Side-chain replacements in a minibinder against a TY-Chap protein

The target is a bacterial TY-Chap central domain-containing protein.

Target sequence: MSDSEGLSFQEASRVVEEALSTHFGLDPRQNRLETQETSMMAWGLTKGSASIFISLTWGQRNQTLQIFSPILVLTPQVNLNLYPTLLGLNASNELVGAAFAIRDNKVILKVERNARELSVTAVTDMIRRIGTLADRYDDLLVEQFGGSLYGTKN

Starting binder sequence: SEKKVKLSEEDKKILEAGDDAAVKVIKRLIKELKVKSEAAKRQARKLENNDPEKRKKLIKFLSAFFLSGKNNAKSFERYAAYLALTL

Folding the sequences together gives this model.
Amino acid sequence: MSDSEGLSFQEASRVVEEALSTHFGLDPRQNRLETQETSMMAWGLTKGSASIFISLTWGQRNQTLQIFSPILVLTPQVNLNLYPTLLGLNASNELVGAAFAIRDNKVILKVERNARELSVTAVTDMIRRIGTLADRYDDLLVEQFGGSLYGTKN
Amino acid sequence: SEKKVKLSEEDKKILEAGDDAAVKVIKRLIKELKVKSEAAKRQARKLENNDPEKRKKLIKFLSAFFLSGKNNAKSFERYAAYLALTL
């Protein structure tokens, strides 16, 4: 069936892998994370101290690239003002299209884009943005609100 | 030095089946990796999880990891972290 309005799954995966190899010096096969689903591909890398995960999901109506990094592990003692602060940051211009979210008792930073219109430059910029933002906010949030940095004991 | 865990042909067959028989093999392989992260250790403990559907899915994901040939501690710790955030 025609898909003349954008990239195929295979083409999108090659764009991601080219970004990893060309701009991050990685072997995409080594950084590939095995998935059980044939409509998904995933990769993982470390940039500075940040763990960065990339998911390419190819559903019937949703072709999405998601790049995310866990930055903080929530504890029962965390200052509850954390949550409205995260929402306020999401509403600001400081995240440049990224957003904070919570998964598996962790604050994560994520960005997503329609995968049918990816370029190597766009993927490269998304990875760099997530790494930069994670590094900027991880210590600030722990210092002000508690919890623990992702990767210290996890 | 980065140690890889080697799979016997019997291990490969058991992992390819991806059922409860793989649990013993997977736990041994994780122990041989000597992983440090709590996320990685938590994945090993989840193989004894009481939720049958989540346990079944985890067995298949971990089997795929070890069959991939990327059988070192660093790769496993990254993979376990990914599973924790997505499963």

All structures and effects on binding described here are computed rather than measured, and may be mistaken.

(1) The A64Y replacement is predicted to hurt binding severely. In the starting design, A64 lies in the binder's fourth helix and only grazes target E34. With tyrosine there, no reliable bound arrangement emerges, which suggests that the site has no room for a large ring. The starting design remains the incumbent.

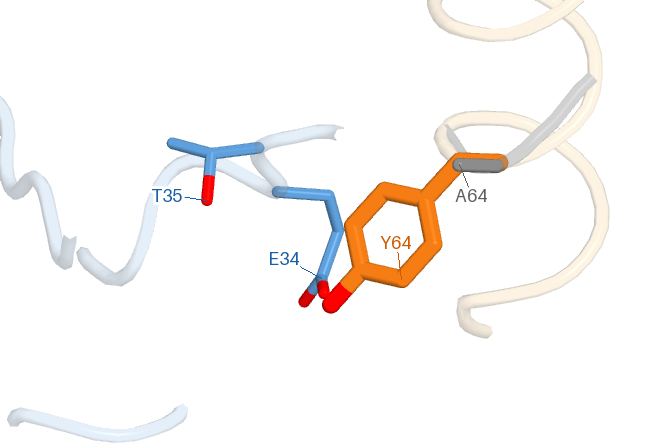
A64Y, laid onto the earlier design's pose near target E34 and T35, with the old side chain gray, the new one orange and target residues blue. Dashes in these pictures mark polar contacts in a single prediction; the discussion ignores those that don't recur across predictions.

(2) In the E38G variant, the modelled interaction with the target is strengthened. E38, in the binder's third helix, makes only glancing contact with K153 and N154 at the target's C-terminus, and glycine keeps just the touch on N154. Since nothing new forms, the contacts do not explain the gain. E38G is carried forward in the new incumbent.

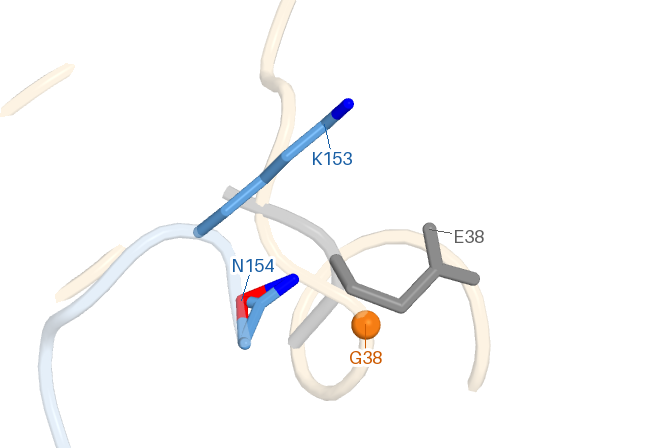
E38G, shown with target K153 and N154.

(3) When K70T/R78A is put into the binder, predicted affinity falls steeply. K70, in a binder loop, forms a salt bridge with target E34, lies against Q30 and hydrogen-bonds to the backbone of R29 and R32. R78, in the fifth helix, rests on target L33, G44 and F53 and hydrogen-bonds to T46 and the G44 backbone. The variant has no dependable placement on the target. Both new side chains are short and uncharged, and probably cannot reach these partners, but the loss cannot be assigned to either alone. The incumbent stands.

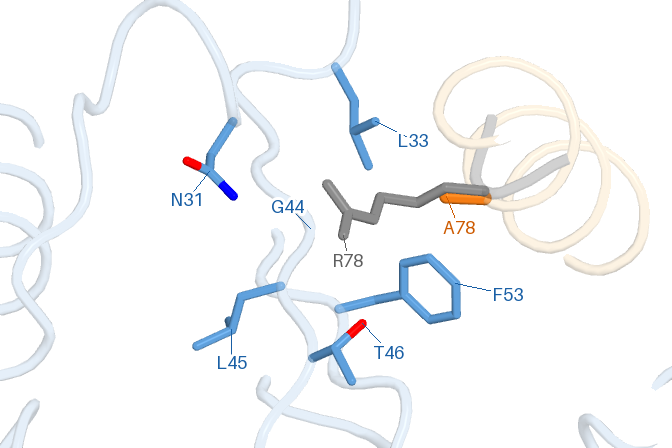
R78A, laid onto the earlier design's pose among target N31, L33, G44, L45, T46 and F53.

(4) The Y82I replacement appears to do serious harm to predicted binding. From the binder's fifth helix, Y82 settles into a hydrophobic patch formed by target L33, A42, F53 and F68, and hydrogen-bonds to S55. Isoleucine is also hydrophobic, yet no convincing complex is obtained. The site seems to need more than a nonpolar group, perhaps the reach and flat face of the ring, or its hydroxyl. Y82 is kept.

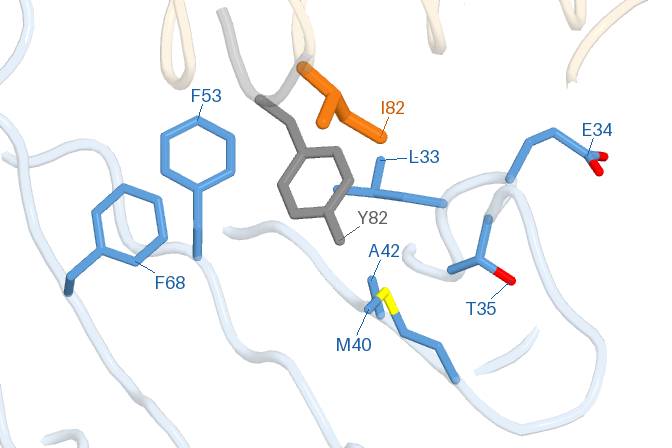
Y82I, shown with target L33, E34, T35, M40, A42, F53 and F68.

(5) In the Y79K variant, the computed interaction is greatly weakened. Y79, about a turn earlier in the same binder helix, lies along target L33 and E34 and hydrogen-bonds to the E34 backbone. Lysine could in principle pair with that glutamate, but the variant finds no well-defined way to bind. A nearby opposite charge is apparently a poor substitute for the fit of the tyrosine, which stays.

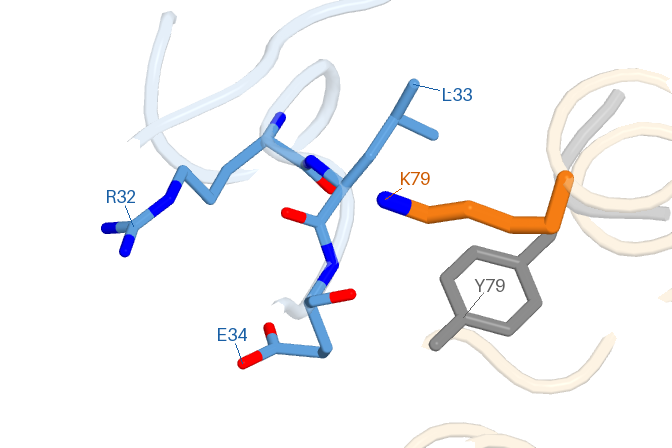
Y79K, laid onto the earlier design's pose beside target R32, L33 and E34.

(6) With F61Y/R78A in the binder, predicted affinity drops sharply. F61, in the fourth helix, leans against target T35 and Q36, and tyrosine adds a hydroxyl to its ring. Alanine again removes the side chain with which binder R78 reaches target L33, G44, T46 and F53. The variant cannot be placed on the target with confidence. R78A is shared with trial 3 and is therefore suspect, although it is not tested alone and F61Y may contribute. Neither replacement is retained.

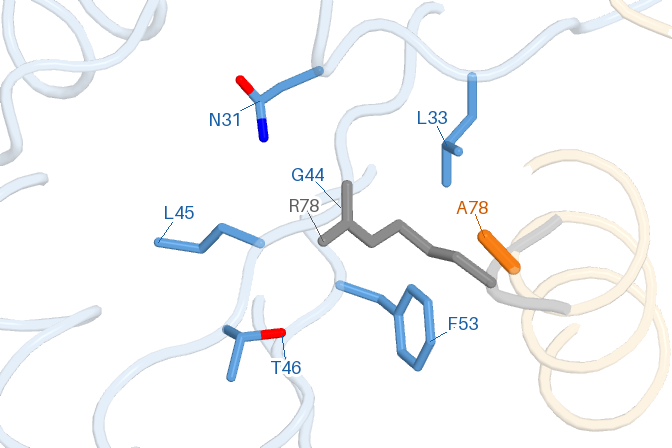
R78A, shown with target N31, L33, G44, L45, T46 and F53.

(7) The A64N replacement seems to hurt modelled binding. Binder A64 brushes target E34 and Q36, whereas asparagine holds no lasting contact. Elsewhere, binder L85 gains contact with target K106, but binder K60 no longer rests on Q36 and binder Y82 loses its hydrogen bond to S55. Together with trial 1, this suggests that position 64 suits a small side chain, and alanine remains.

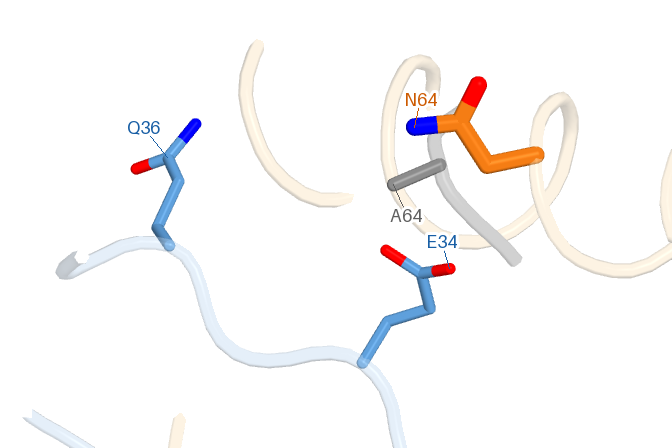
A64N, shown with target E34 and Q36.

(8) In the A81Q variant, the predicted interaction is strengthened. A81, in the binder's fifth helix, scarcely reaches target F53 and Y150. Glutamine lies against both rings and hydrogen-bonds to target S51, while its backbone bonds to Y150. Its length and polar tip plausibly fill space that alanine leaves empty. Binder L85 also gains contact with target K106. The improvement comes even though binder K60 loses its packing with Q36, and binder K70 and R78 lose their bonds to the backbone of target R29 and G44, respectively. A81Q joins E38G in the incumbent.

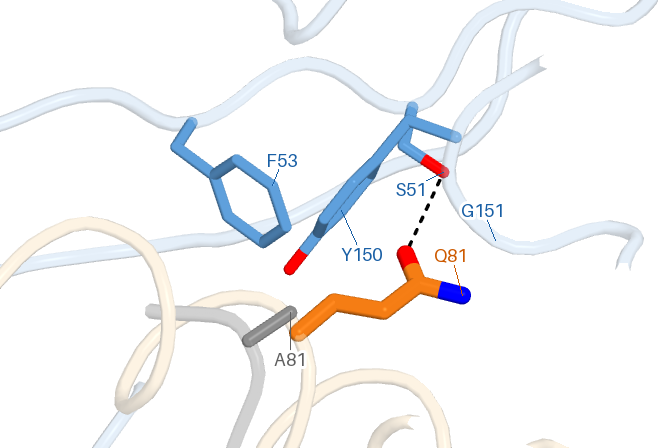
A81Q, shown with target S51, F53, Y150 and G151.

(9) When L85F is introduced, predicted affinity holds about level. L85, near the end of the binder's fifth helix, contacts target F53, F68, P70, K106 and Y150, and its backbone hydrogen-bonds to R103. Phenylalanine picks up I108 but gives up F53 and the R103 bond. This largely hydrophobic site evidently accepts a ring, with gains and losses that may cancel. The incumbent is unchanged.

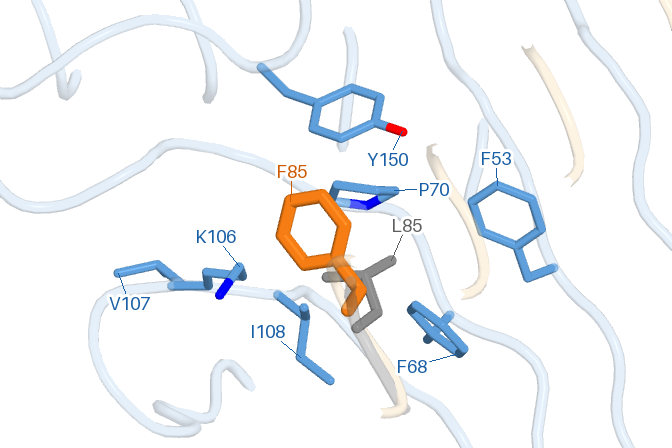
L85F, shown with target F53, F68, P70, K106, V107, I108 and Y150.

(10) The R78M/L85W pair is predicted to help binding. Binder R78 by now only rests on target L33 and G44, and methionine instead covers G44, L45 and F53, a surface suited to a long nonpolar chain. Tryptophan at binder position 85 keeps target F68, P70 and K106, gives up F53, R103 and Y150, and extends to L72, V73, I108, G151 and T152. It also hydrogen-bonds to the G151 backbone, which the side chains of leucine and phenylalanine cannot do. Nearby, binder R42 gains packing and a hydrogen bond with target Y150, while binder Q81 leaves Y150 and bonds to the T152 backbone. Either replacement could account for the gain, and both pass into the incumbent.

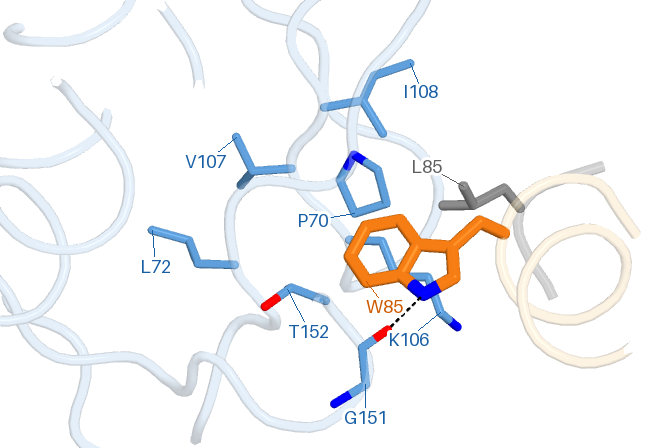
L85W, shown with target P70, L72, K106, V107, I108, G151 and T152.

(11) In the E2D variant, the modelled interaction is essentially preserved. Position 2 lies in a loop at the binder's N-terminus, and neither acidic side chain makes persistent contact with the target. Little effect is to be expected from so conservative a replacement outside the interface, and it is not adopted.

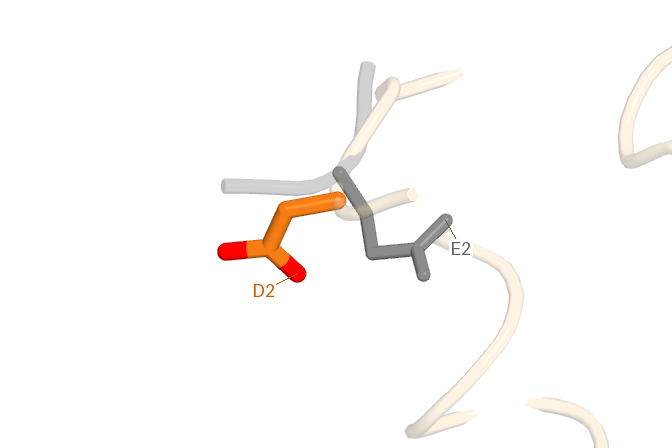
E2D, with no target residue close enough to be drawn.

(12) On putting K60R/T86V into the binder, predicted affinity falls. Position 60, in the fourth helix, hydrogen-bonds to target Q36 through its backbone with either side chain. T86, in the fifth helix, sits against target F68, whereas valine only skims R103. Binder R42 loses its hold on target Y150, and binder Q81 its bond to the G151 backbone. New contacts of Q81 with Y150, and of the binder's A84 backbone with target K106, apparently do not compensate. The contacts point toward T86V, but this trial cannot separate the two replacements. The incumbent stays.

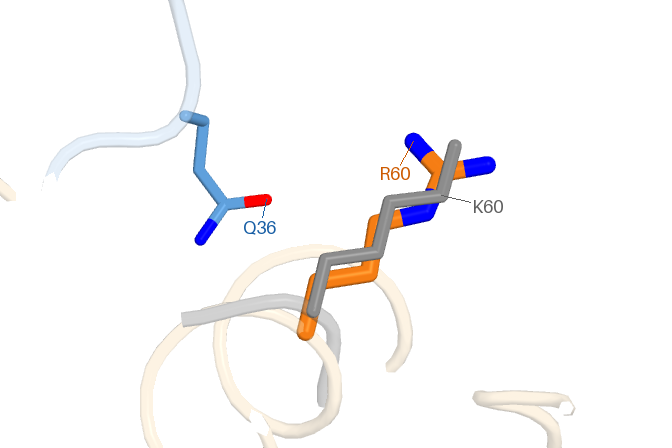
K60R, shown with target Q36.

(13) The A39Y/Y79N pair seems to be very damaging to predicted binding. A39, in the binder's third helix, has no stable partner, while tyrosine there reaches target Y150. Binder R42 loses its contacts with Y150, possibly through competition. Asparagine at binder position 79 keeps target L33 and the bond to the E34 backbone but no longer lies against E34. Binder K60 loses its bond to Q36, although binder F61, M78 and Y82 gain contact with target E34, L33 and F68, respectively. The result agrees with trial 5 in favoring Y79, but A39Y may share responsibility. Both are discarded.

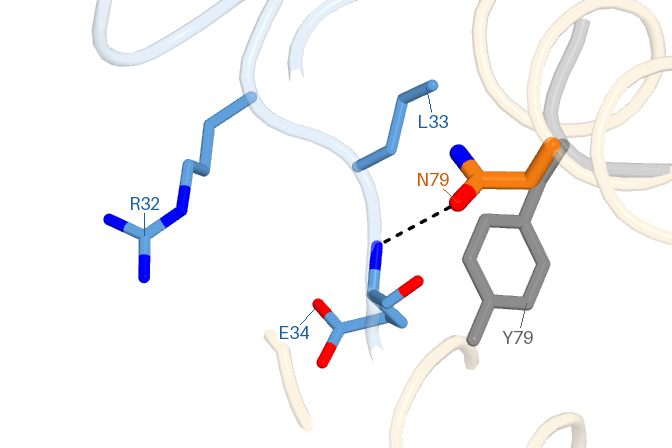
Y79N, shown with target R32, L33 and E34.

(14) In the T86V variant, the computed interaction is weakened. As in trial 12, binder position 86 trades its seat on target F68 for a faint touch on R103. Binder R42 again releases target Y150, and binder Q81 loses the G151 backbone while gaining a bond from its own backbone to Y150. Valine is close to threonine in shape, so the missing hydroxyl may matter, although no hydrogen bond from T86 to the target is seen. T86 is retained.

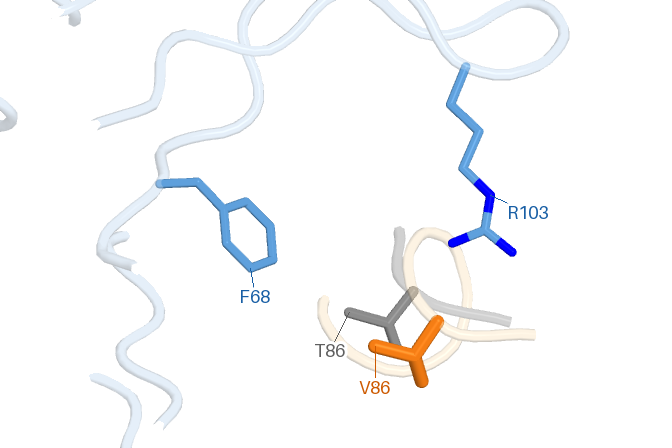
T86V, shown with target F68 and R103.

(15) When K60R is made alone, predicted affinity is about unchanged. The bond to target Q36 comes from the binder's backbone, which presumably explains why either basic side chain serves. Together with trial 14, this attributes the loss in trial 12 chiefly to T86V. The incumbent keeps K60.

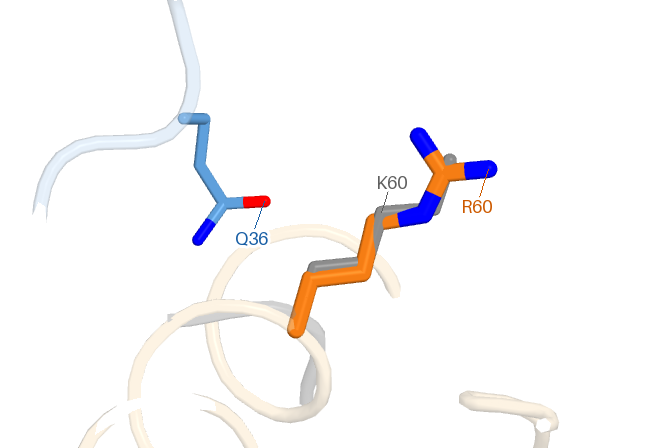
K60R, shown with target Q36.

The best design is the one from trial 10, carrying E38G/R78M/A81Q/L85W. Its interface is modelled with confidence, and it is predicted to bind far better than the starting design.

Final binder sequence: SEKKVKLSEEDKKILEAGDDAAVKVIKRLIKELKVKSGAAKRQARKLENNDPEKRKKLIKFLSAFFLSGKNNAKSFEMYAQYLAWTL

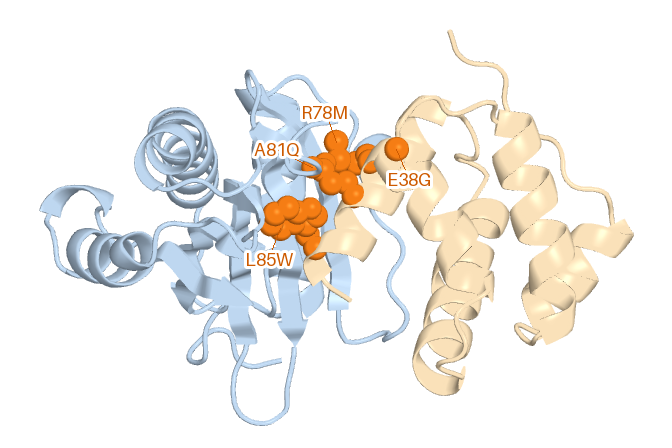
The final complex, with the target pale blue, the binder pale orange and the side chains that differ from the start as orange spheres.

The predictions favor a binder whose fifth helix covers the target's hydrophobic strands and engages the loops beside them. Tyrosine is preferred at binder position 82, over target L33, A42 and F53, and at 79, along L33 and E34. Position 81 benefits from a long polar side chain that reaches target S51 and the backbone of G151 and T152. Methionine at 78 and tryptophan at 85 are favored as a pair, the first over target G44, L45 and F53, and the second spanning from F68 and P70 to I108 and G151. Threonine suits position 86, against target F68.

At the edges, the favored design has glycine at 38, a small alanine at 64, and lysine or arginine at 60. It also keeps R42 on target Y150, F61 on Q36 and K70 paired with E34, though none of these is tested singly. The predictions argue against enlarging position 64, replacing the tyrosine at 79 or 82, and placing valine at 86. With less certainty, they also disfavor cutting position 78 back to alanine.